Mutating a minibinder against an Asanoa ArsR-family regulator

The target is an ArsR-family DNA-binding transcriptional regulator from Asanoa, or possibly one domain of it.

Target sequence: MTTMPQPSREQLDISRVLEALSNPIRQRVVAQLAATTDFRFTCGELLPDLPKSTATHHWRMLRDSGVVGVQRNGREFRAALRRDDLDARFPGLLDAVLTAVVPAHTELS

Starting binder sequence: SSRARAPDRALVERLIRILKELKKRADGGGNRKERKKARKAIIVVVVIAMNSGNPEVLRLLEKMLSKDFLREVKRYMKKFRREWIRIRRRG

Structure prediction before any mutation:
């Protein structure tokens, strides 16, 4: 299992993090990941209905910003939220973003 | 994030510093792509602040942001909402 390249905690940049969280598709992925703390979700499970190039773009945005970590195991890629790093660098920000941008419950159920 | 719905003092101060920095980038002489990225980040900060319901934060935003900025952010919020609804229909 190999962790894909990502910024260190100290390299996290607030504007890149905010930009990564400015898109509804990426917000939905992050909201789903926020329900767990491990690498249980494959990247394919999280974005199953997008063209590969579009999905690759979104994963690059999330990974390069440091919002999400991705681990490769063979040909599987699994994602997890980098909550501890985000909370250490930007206390309270992740939760504030998710509360503000995730639609009301009716949109998710 | 409870009480969640109102960010604490430290977060509010951080949001204000972030907003000031982002505004410099959005208004600066950098290329168009970088300015657009800064504007997207500003929208997220303002959405957080508006969702908090904190009158102090809202008053500060009105002092810091021009009418033009506020109009642009509100346009983005409408567009953002429509895109989210559209994506939900597909998913």
């Amino acid at each position: 299992m190999t962790t894909m390249p990502q910024p260190s905690r100290e390299q996290l940049d607030i504007s890149r993090v905010l930009e990564a969280l400015s898109n509804p598709i990426r917000q939905r992925v992050v909201a789903q990941l926020a329900a767990t703390t491990d690498f249980r979700f494959t990247c394919g499970e999280l974005l199953p209905d997008l063209p590969k190039s579009t999905a690759t773009h979104h994963w690059r945005m999330l990974r390069d910003s440091g919002v999400v970590g991705v681990q490769r195991n063979g040909r599987e890629f699994r994602a997890a939220l980098r909550r501890d790093d985000l909370d250490a660098r930007f206390p309270g920000l992740l939760d504030a973003v998710l509360t503000a941008v995730v639609p009301a419950h009716t949109e998710l159920s | 994030s409870s009480r969640a719905r109102a960010p604490d003092r430290a977060l509010v101060e951080r949001l204000i510093r972030i907003l000031k920095e982002l505004k410099k980038r959005a208004d600066g002489g950098g290329n168009r792509k970088e300015r657009k990225k800064a504007r997207k980040a500003i929208i997220v900060v303002v959405v957080i602040a508006m969702n908090s319901g904190n009158p102090e934060v809202l008053r500060l935003l009105e002092k810091m942001l021009s009418k033009d900025f506020l109009r642009e952010v509100k346009r983005y919020m409408k567009k953002f909402r429509r895109e989210w609804i559209r994506i939900r229909r597909r998913g």

Nothing here is measured experimentally: all structures and binding effects are computational predictions.

1. The binder's Ala41, in helix 2, rests against target Leu18. By best estimate, does p.Ala41Tyr strengthen, weaken or preserve binding? It weakens it greatly, by this estimate, and the starting design remains the template for the next mutation. The variant cannot be placed reliably on the target. Probably a space that suits a methyl group has no room for an aromatic ring.

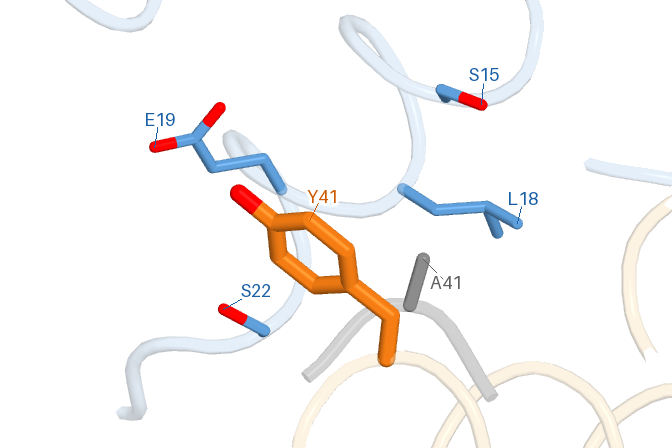
The p.Ala41Tyr mutation near target Ser15, Leu18, Glu19 and Ser22, with the old side chain gray, the new one orange and target residues blue. Only one of the repeated predictions is pictured each time, with dashes for its possible hydrogen bonds; only those that persist from model to model count as bonds in the text.

2. Leu11, in the binder's helix 1, packs against target Gly92. Is predicted binding enhanced by p.Leu11His? No, it is sharply diminished, and the template stays. No convincing binding arrangement emerges. Glycine leaves the backbone exposed for close packing, and a flat, polar imidazole may cover it less well than leucine does.

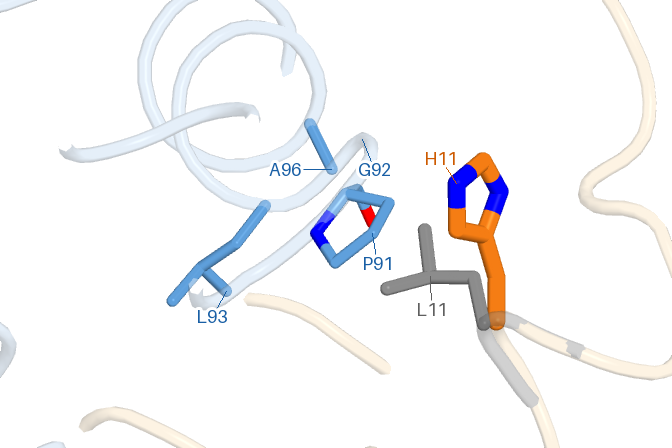
The p.Leu11His variant laid onto the template's pose, by target Pro91, Gly92, Leu93 and Ala96.

3. If we make p.Leu11Glu at that same contact with target Gly92, do we lose predicted affinity? Yes, it falls steeply, and the mutation is dropped. The binder's position again becomes uncertain. A carboxylate is costly to pull out of water, and this largely nonpolar stretch of the target probably offers little in return.

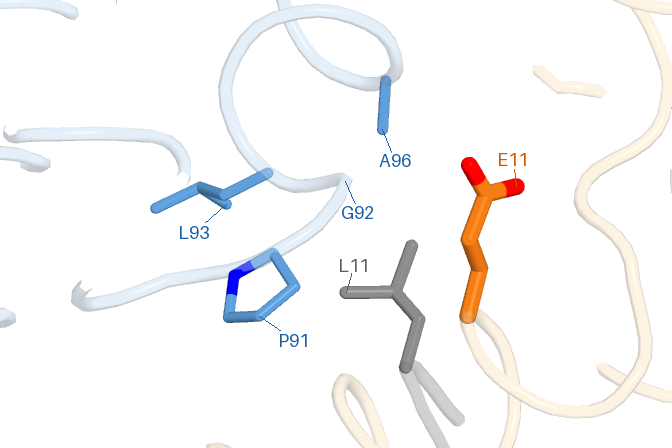
The p.Leu11Glu mutation beside target Pro91, Gly92, Leu93 and Ala96.

4. Ile87, in the binder's helix 4, lies against target Arg28. How does p.Ile87Met affect computed affinity? Affinity increases, and this variant becomes the template. Met87 keeps the Arg28 contact, while the binder's Trp84 gains a hydrogen bond to the backbone of target Val101. An unbranched, flexible side chain may fit more easily along the arginine's hydrocarbon stem, letting the helix settle.

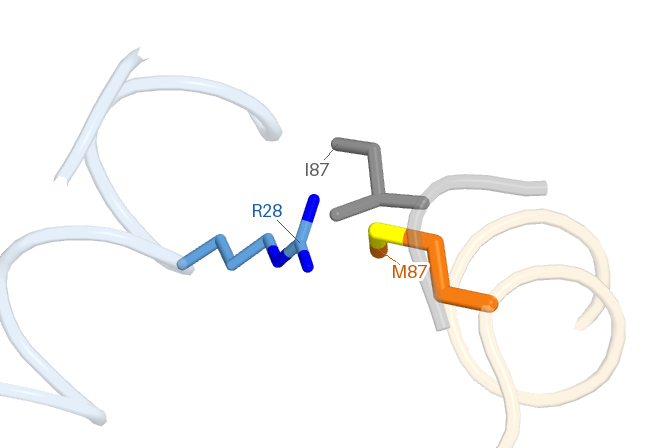
The p.Ile87Met mutation at target Arg28, with the old binder laid onto the new pose.

5. The binder's Leu22, in helix 1, only grazes target Ser15 and Leu18. Would p.Leu22Gln be expected to strengthen, weaken or preserve binding? It is expected to weaken it severely, so Leu22 stays. The variant has no well-defined place on the target. Such light contacts hardly explain the loss; the leucine may also help hold the binder's helices together, a job ill suited to a polar amide.

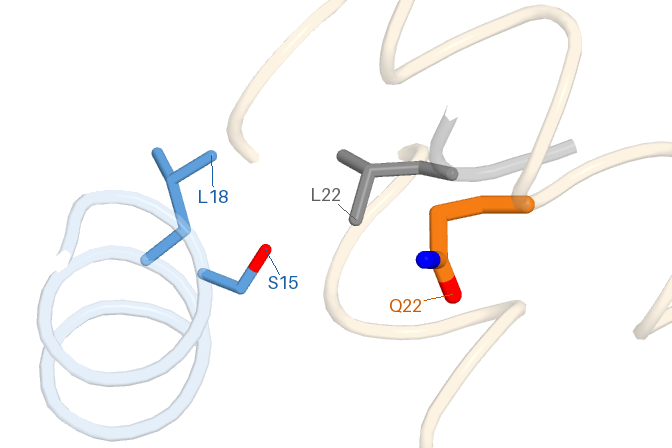
The p.Leu22Gln mutation near target Ser15 and Leu18.

6. Leu15, also in the binder's helix 1, just brushes target Leu93. Does p.Leu15Ala enhance modelled binding? No, it is greatly diminished, and the template is unchanged. No dependable complex is predicted. Alanine favors helices but fills much less space, so it may leave a cavity in the binder's core or at the edge of the interface.

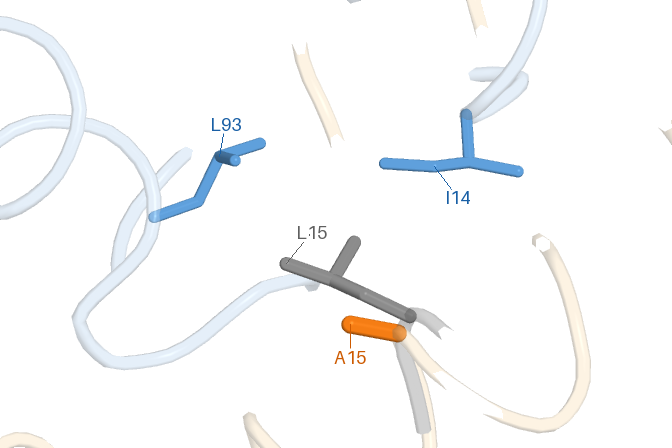
The p.Leu15Ala mutation near target Ile14 and Leu93.

7. In the present template, the binder's Leu11 touches both Gly92 and Leu93 of the target. Do we lose predicted affinity with p.Leu11Gln? Yes, a great deal, and leucine is retained. How this variant would sit is unclear. Since neutral glutamine fares poorly along with histidine and glutamate, the likely problem is polarity in general, beyond charge alone.

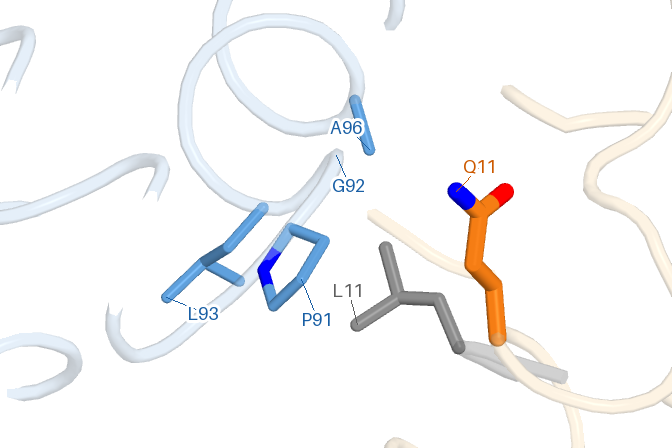
The p.Leu11Gln variant laid onto the template's pose, by target Pro91, Gly92, Leu93 and Ala96.

8. Phe80, in the binder's helix 4, contacts target Pro24, Gln27 and Val101. What is the effect of p.Phe80Glu on computed affinity? Affinity decreases drastically, and the mutation is set aside. The binder no longer takes up a clear position. A negative charge pressed against proline and valine would probably lose its water without finding a partner.

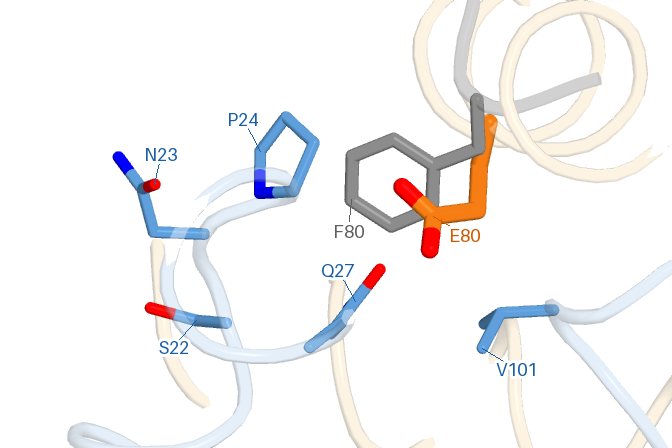
The p.Phe80Glu variant laid onto the template's pose, near target Ser22, Asn23, Pro24, Gln27 and Val101.

9. The binder's Arg25, in helix 1, forms a hydrogen bond with target Ser15. Is p.Arg25Glu estimated to strengthen, weaken or preserve binding? It roughly preserves it, by this estimate, and the template keeps its arginine. Glu25 makes no lasting contact with the target. The lost bond seems to contribute little, perhaps because water can readily replace it.

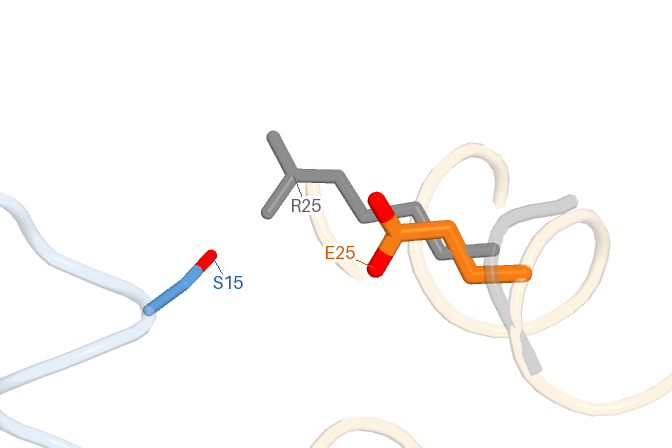
The p.Arg25Glu mutation near target Ser15.

10. Trp84, in the binder's helix 4, touches target Arg28, Ala31, Val102 and Pro103, and hydrogen-bonds to the backbone of Val101. Is predicted binding enhanced by p.Trp84Lys? No, it is heavily diminished, so tryptophan remains. The variant finds no reliable fit. Slender lysine probably cannot replace the broad indole surface, and it would bring a positive charge close to target Arg28.

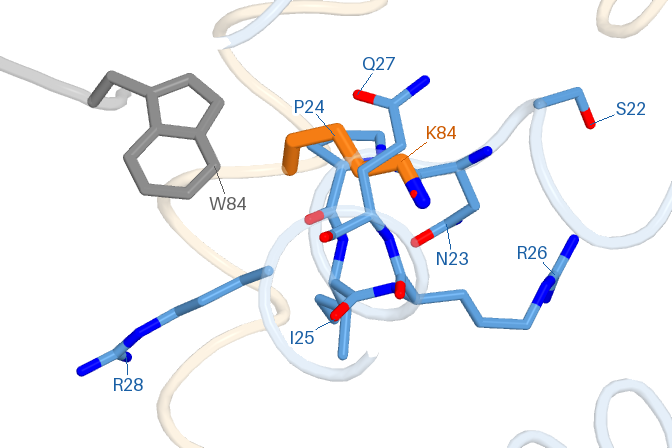
The p.Trp84Lys variant laid onto the template's pose, alongside target residues Ser22 through Arg28.

11. The binder's Tyr76, in helix 4, hydrogen-bonds to the backbone of target Ser22. If we make p.Tyr76Phe, do we lose modelled affinity? Yes, it falls sharply, and the template stands. The arrangement of the complex becomes doubtful. Only the hydroxyl is removed, which suggests that its bond to the target backbone helps anchor this helix.

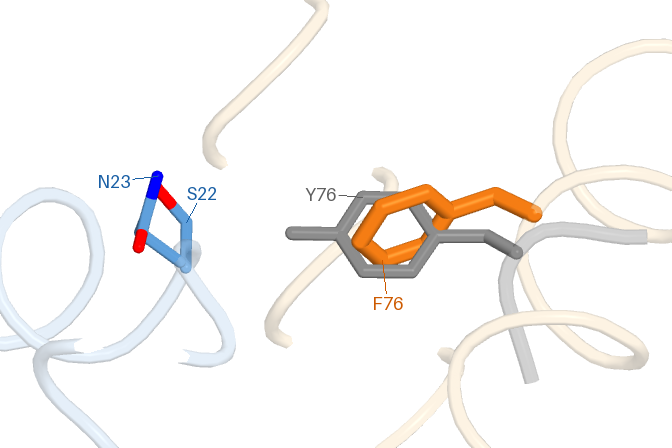
The p.Tyr76Phe variant laid onto the template's pose, by target Ser22 and Asn23.

12. With the binder's Phe80 still against target Pro24, Gln27 and Val101, how does p.Phe80Thr affect predicted affinity? Affinity increases, and Thr80 joins Met87 in the template. Threonine touches only Pro24, and the binder's Trp84 loses its bond to Val101. However, binder Tyr76 now packs against target Ser22 and hydrogen-bonds to Gln27, while binder Val44 reaches target Val97. A smaller residue may let its neighbors approach more closely. Taken with step 8, this suggests that the site can spare the ring but dislikes a negative charge.

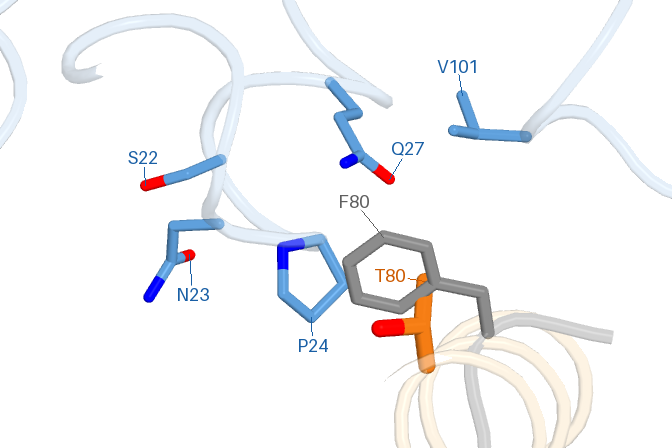
The p.Phe80Thr mutation near target Ser22, Asn23, Pro24, Gln27 and Val101.

13. Ser52, in the binder's helix 2, has no consistent contact with the target. By best estimate, does p.Ser52Ile strengthen, weaken or preserve binding? It strengthens it, by this estimate, and Ile52 enters the template. The isoleucine makes no regular contact either. Elsewhere, binder Arg14 gains packing against target Pro91 and binder Arg25 forms a salt bridge with target Asp13, while binder Leu11 and Val45 lose their respective contacts with target Leu93 and Leu18. The effect appears indirect, perhaps a shift in how the binder's helices pack.

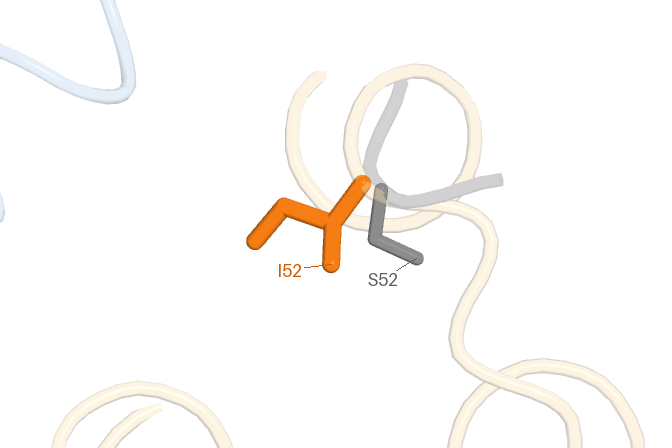
The p.Ser52Ile mutation, with no target residue close enough to be drawn.

14. Arg90, in helix 4 near the binder's C-terminus, has no stable hold on the target. Does p.Arg90Met enhance computed binding? No, it is essentially unaltered, and the mutation is not carried forward. Methionine also fails to engage the target consistently, so this position probably matters little to the interface.

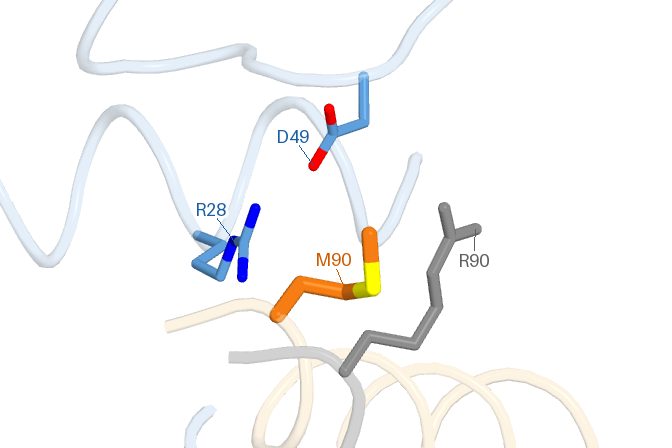
The p.Arg90Met mutation near target Arg28 and Asp49.

15. The binder's Met87 now lies against target Pro24, Ile25 and Arg28. Do we lose predicted affinity with p.Met87Leu? No, it is about the same, and methionine stays in the template. Leucine touches the same residues. Unlike the original isoleucine, neither side chain branches at the beta carbon, which may help both fit, although isoleucine was present only in an earlier background.

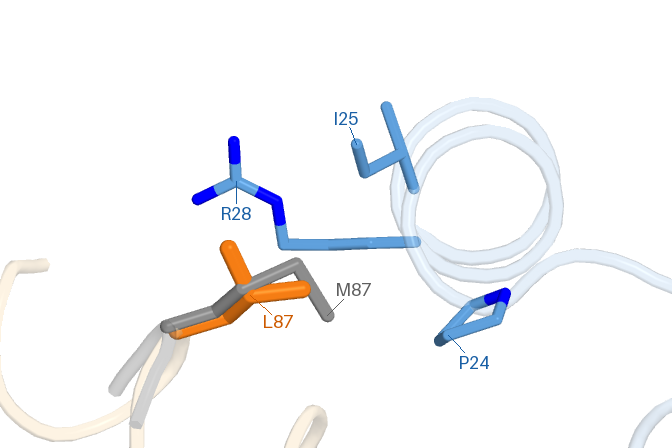
The p.Met87Leu mutation against target Pro24, Ile25 and Arg28.

16. Arg14, in the binder's helix 1, packs against target Pro91 and hydrogen-bonds to its backbone. What does p.Arg14Asp do to modelled affinity? Affinity decreases, and arginine is kept. Asp14 only skims Pro91. The loss probably arises because aspartate is too short to pack well there and cannot donate a hydrogen bond to a backbone carbonyl.

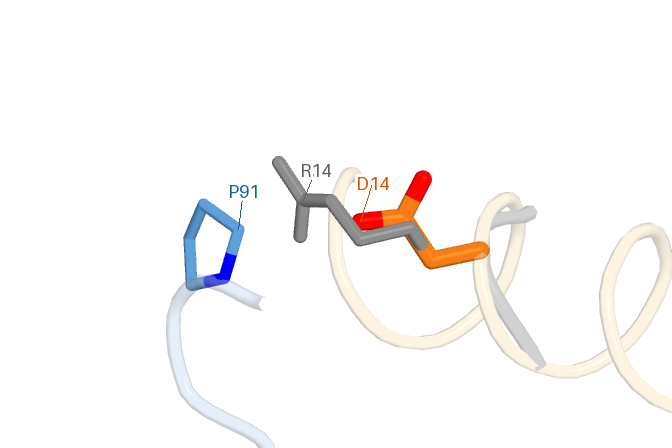
The p.Arg14Asp mutation beside target Pro91.

The best design overall is the template from step 13, carrying p.Ser52Ile, p.Phe80Thr and p.Ile87Met. It is predicted to bind far better than the starting design, with a confidently modelled interface.

Final binder sequence: SSRARAPDRALVERLIRILKELKKRADGGGNRKERKKARKAIIVVVVIAMNIGNPEVLRLLEKMLSKDFLREVKRYMKKTRREWIRMRRRG

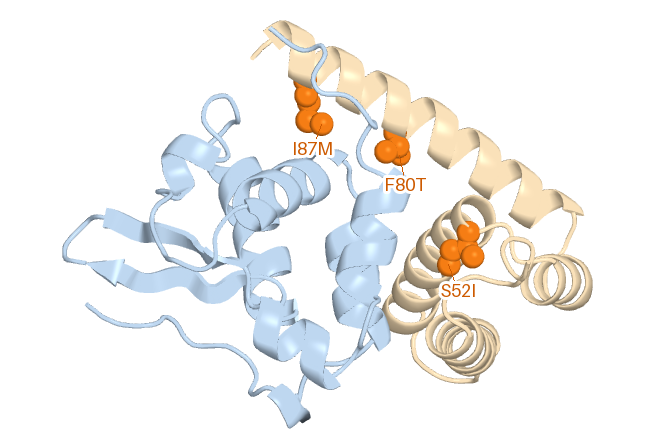
The whole final complex, with the target pale blue, the binder pale orange and the side chains that differ from the start shown as orange spheres.

What does this target want from a binder? The predictions favor compact nonpolar side chains on helix 2, where binder Ala41, Val44, Val47 and Ile48 together cover target Leu18, Ala96, Val97 and Ala100. Of these, only Ala41 is varied, and the result argues against bulk. Isoleucine is preferred to serine at binder position 52, apparently indirectly.

On the binder's helix 4, the predictions favor Tyr76 with its hydroxyl, bonding to target Ser22 and Gln27, and a small, uncharged Thr80 against target Pro24. They also favor the broad ring of Trp84 against target Gln27, Arg28, Val102 and Pro103, and methionine or leucine at position 87 over target Pro24, Ile25 and Arg28.

On helix 1, they favor leucine at positions 11, 15 and 22, even where target contact is light, and a long hydrogen-bond donor such as Arg14 to reach target Pro91. Binder positions 25 and 90 look more tolerant, though Arg25 is varied only before its salt bridge to target Asp13 appears. The changes the predictions advise against are polar residues at 11 or 22, a shortened side chain at 15, acids at 14 or 80, lysine at 84, a large ring at 41 and loss of the hydroxyl at 76.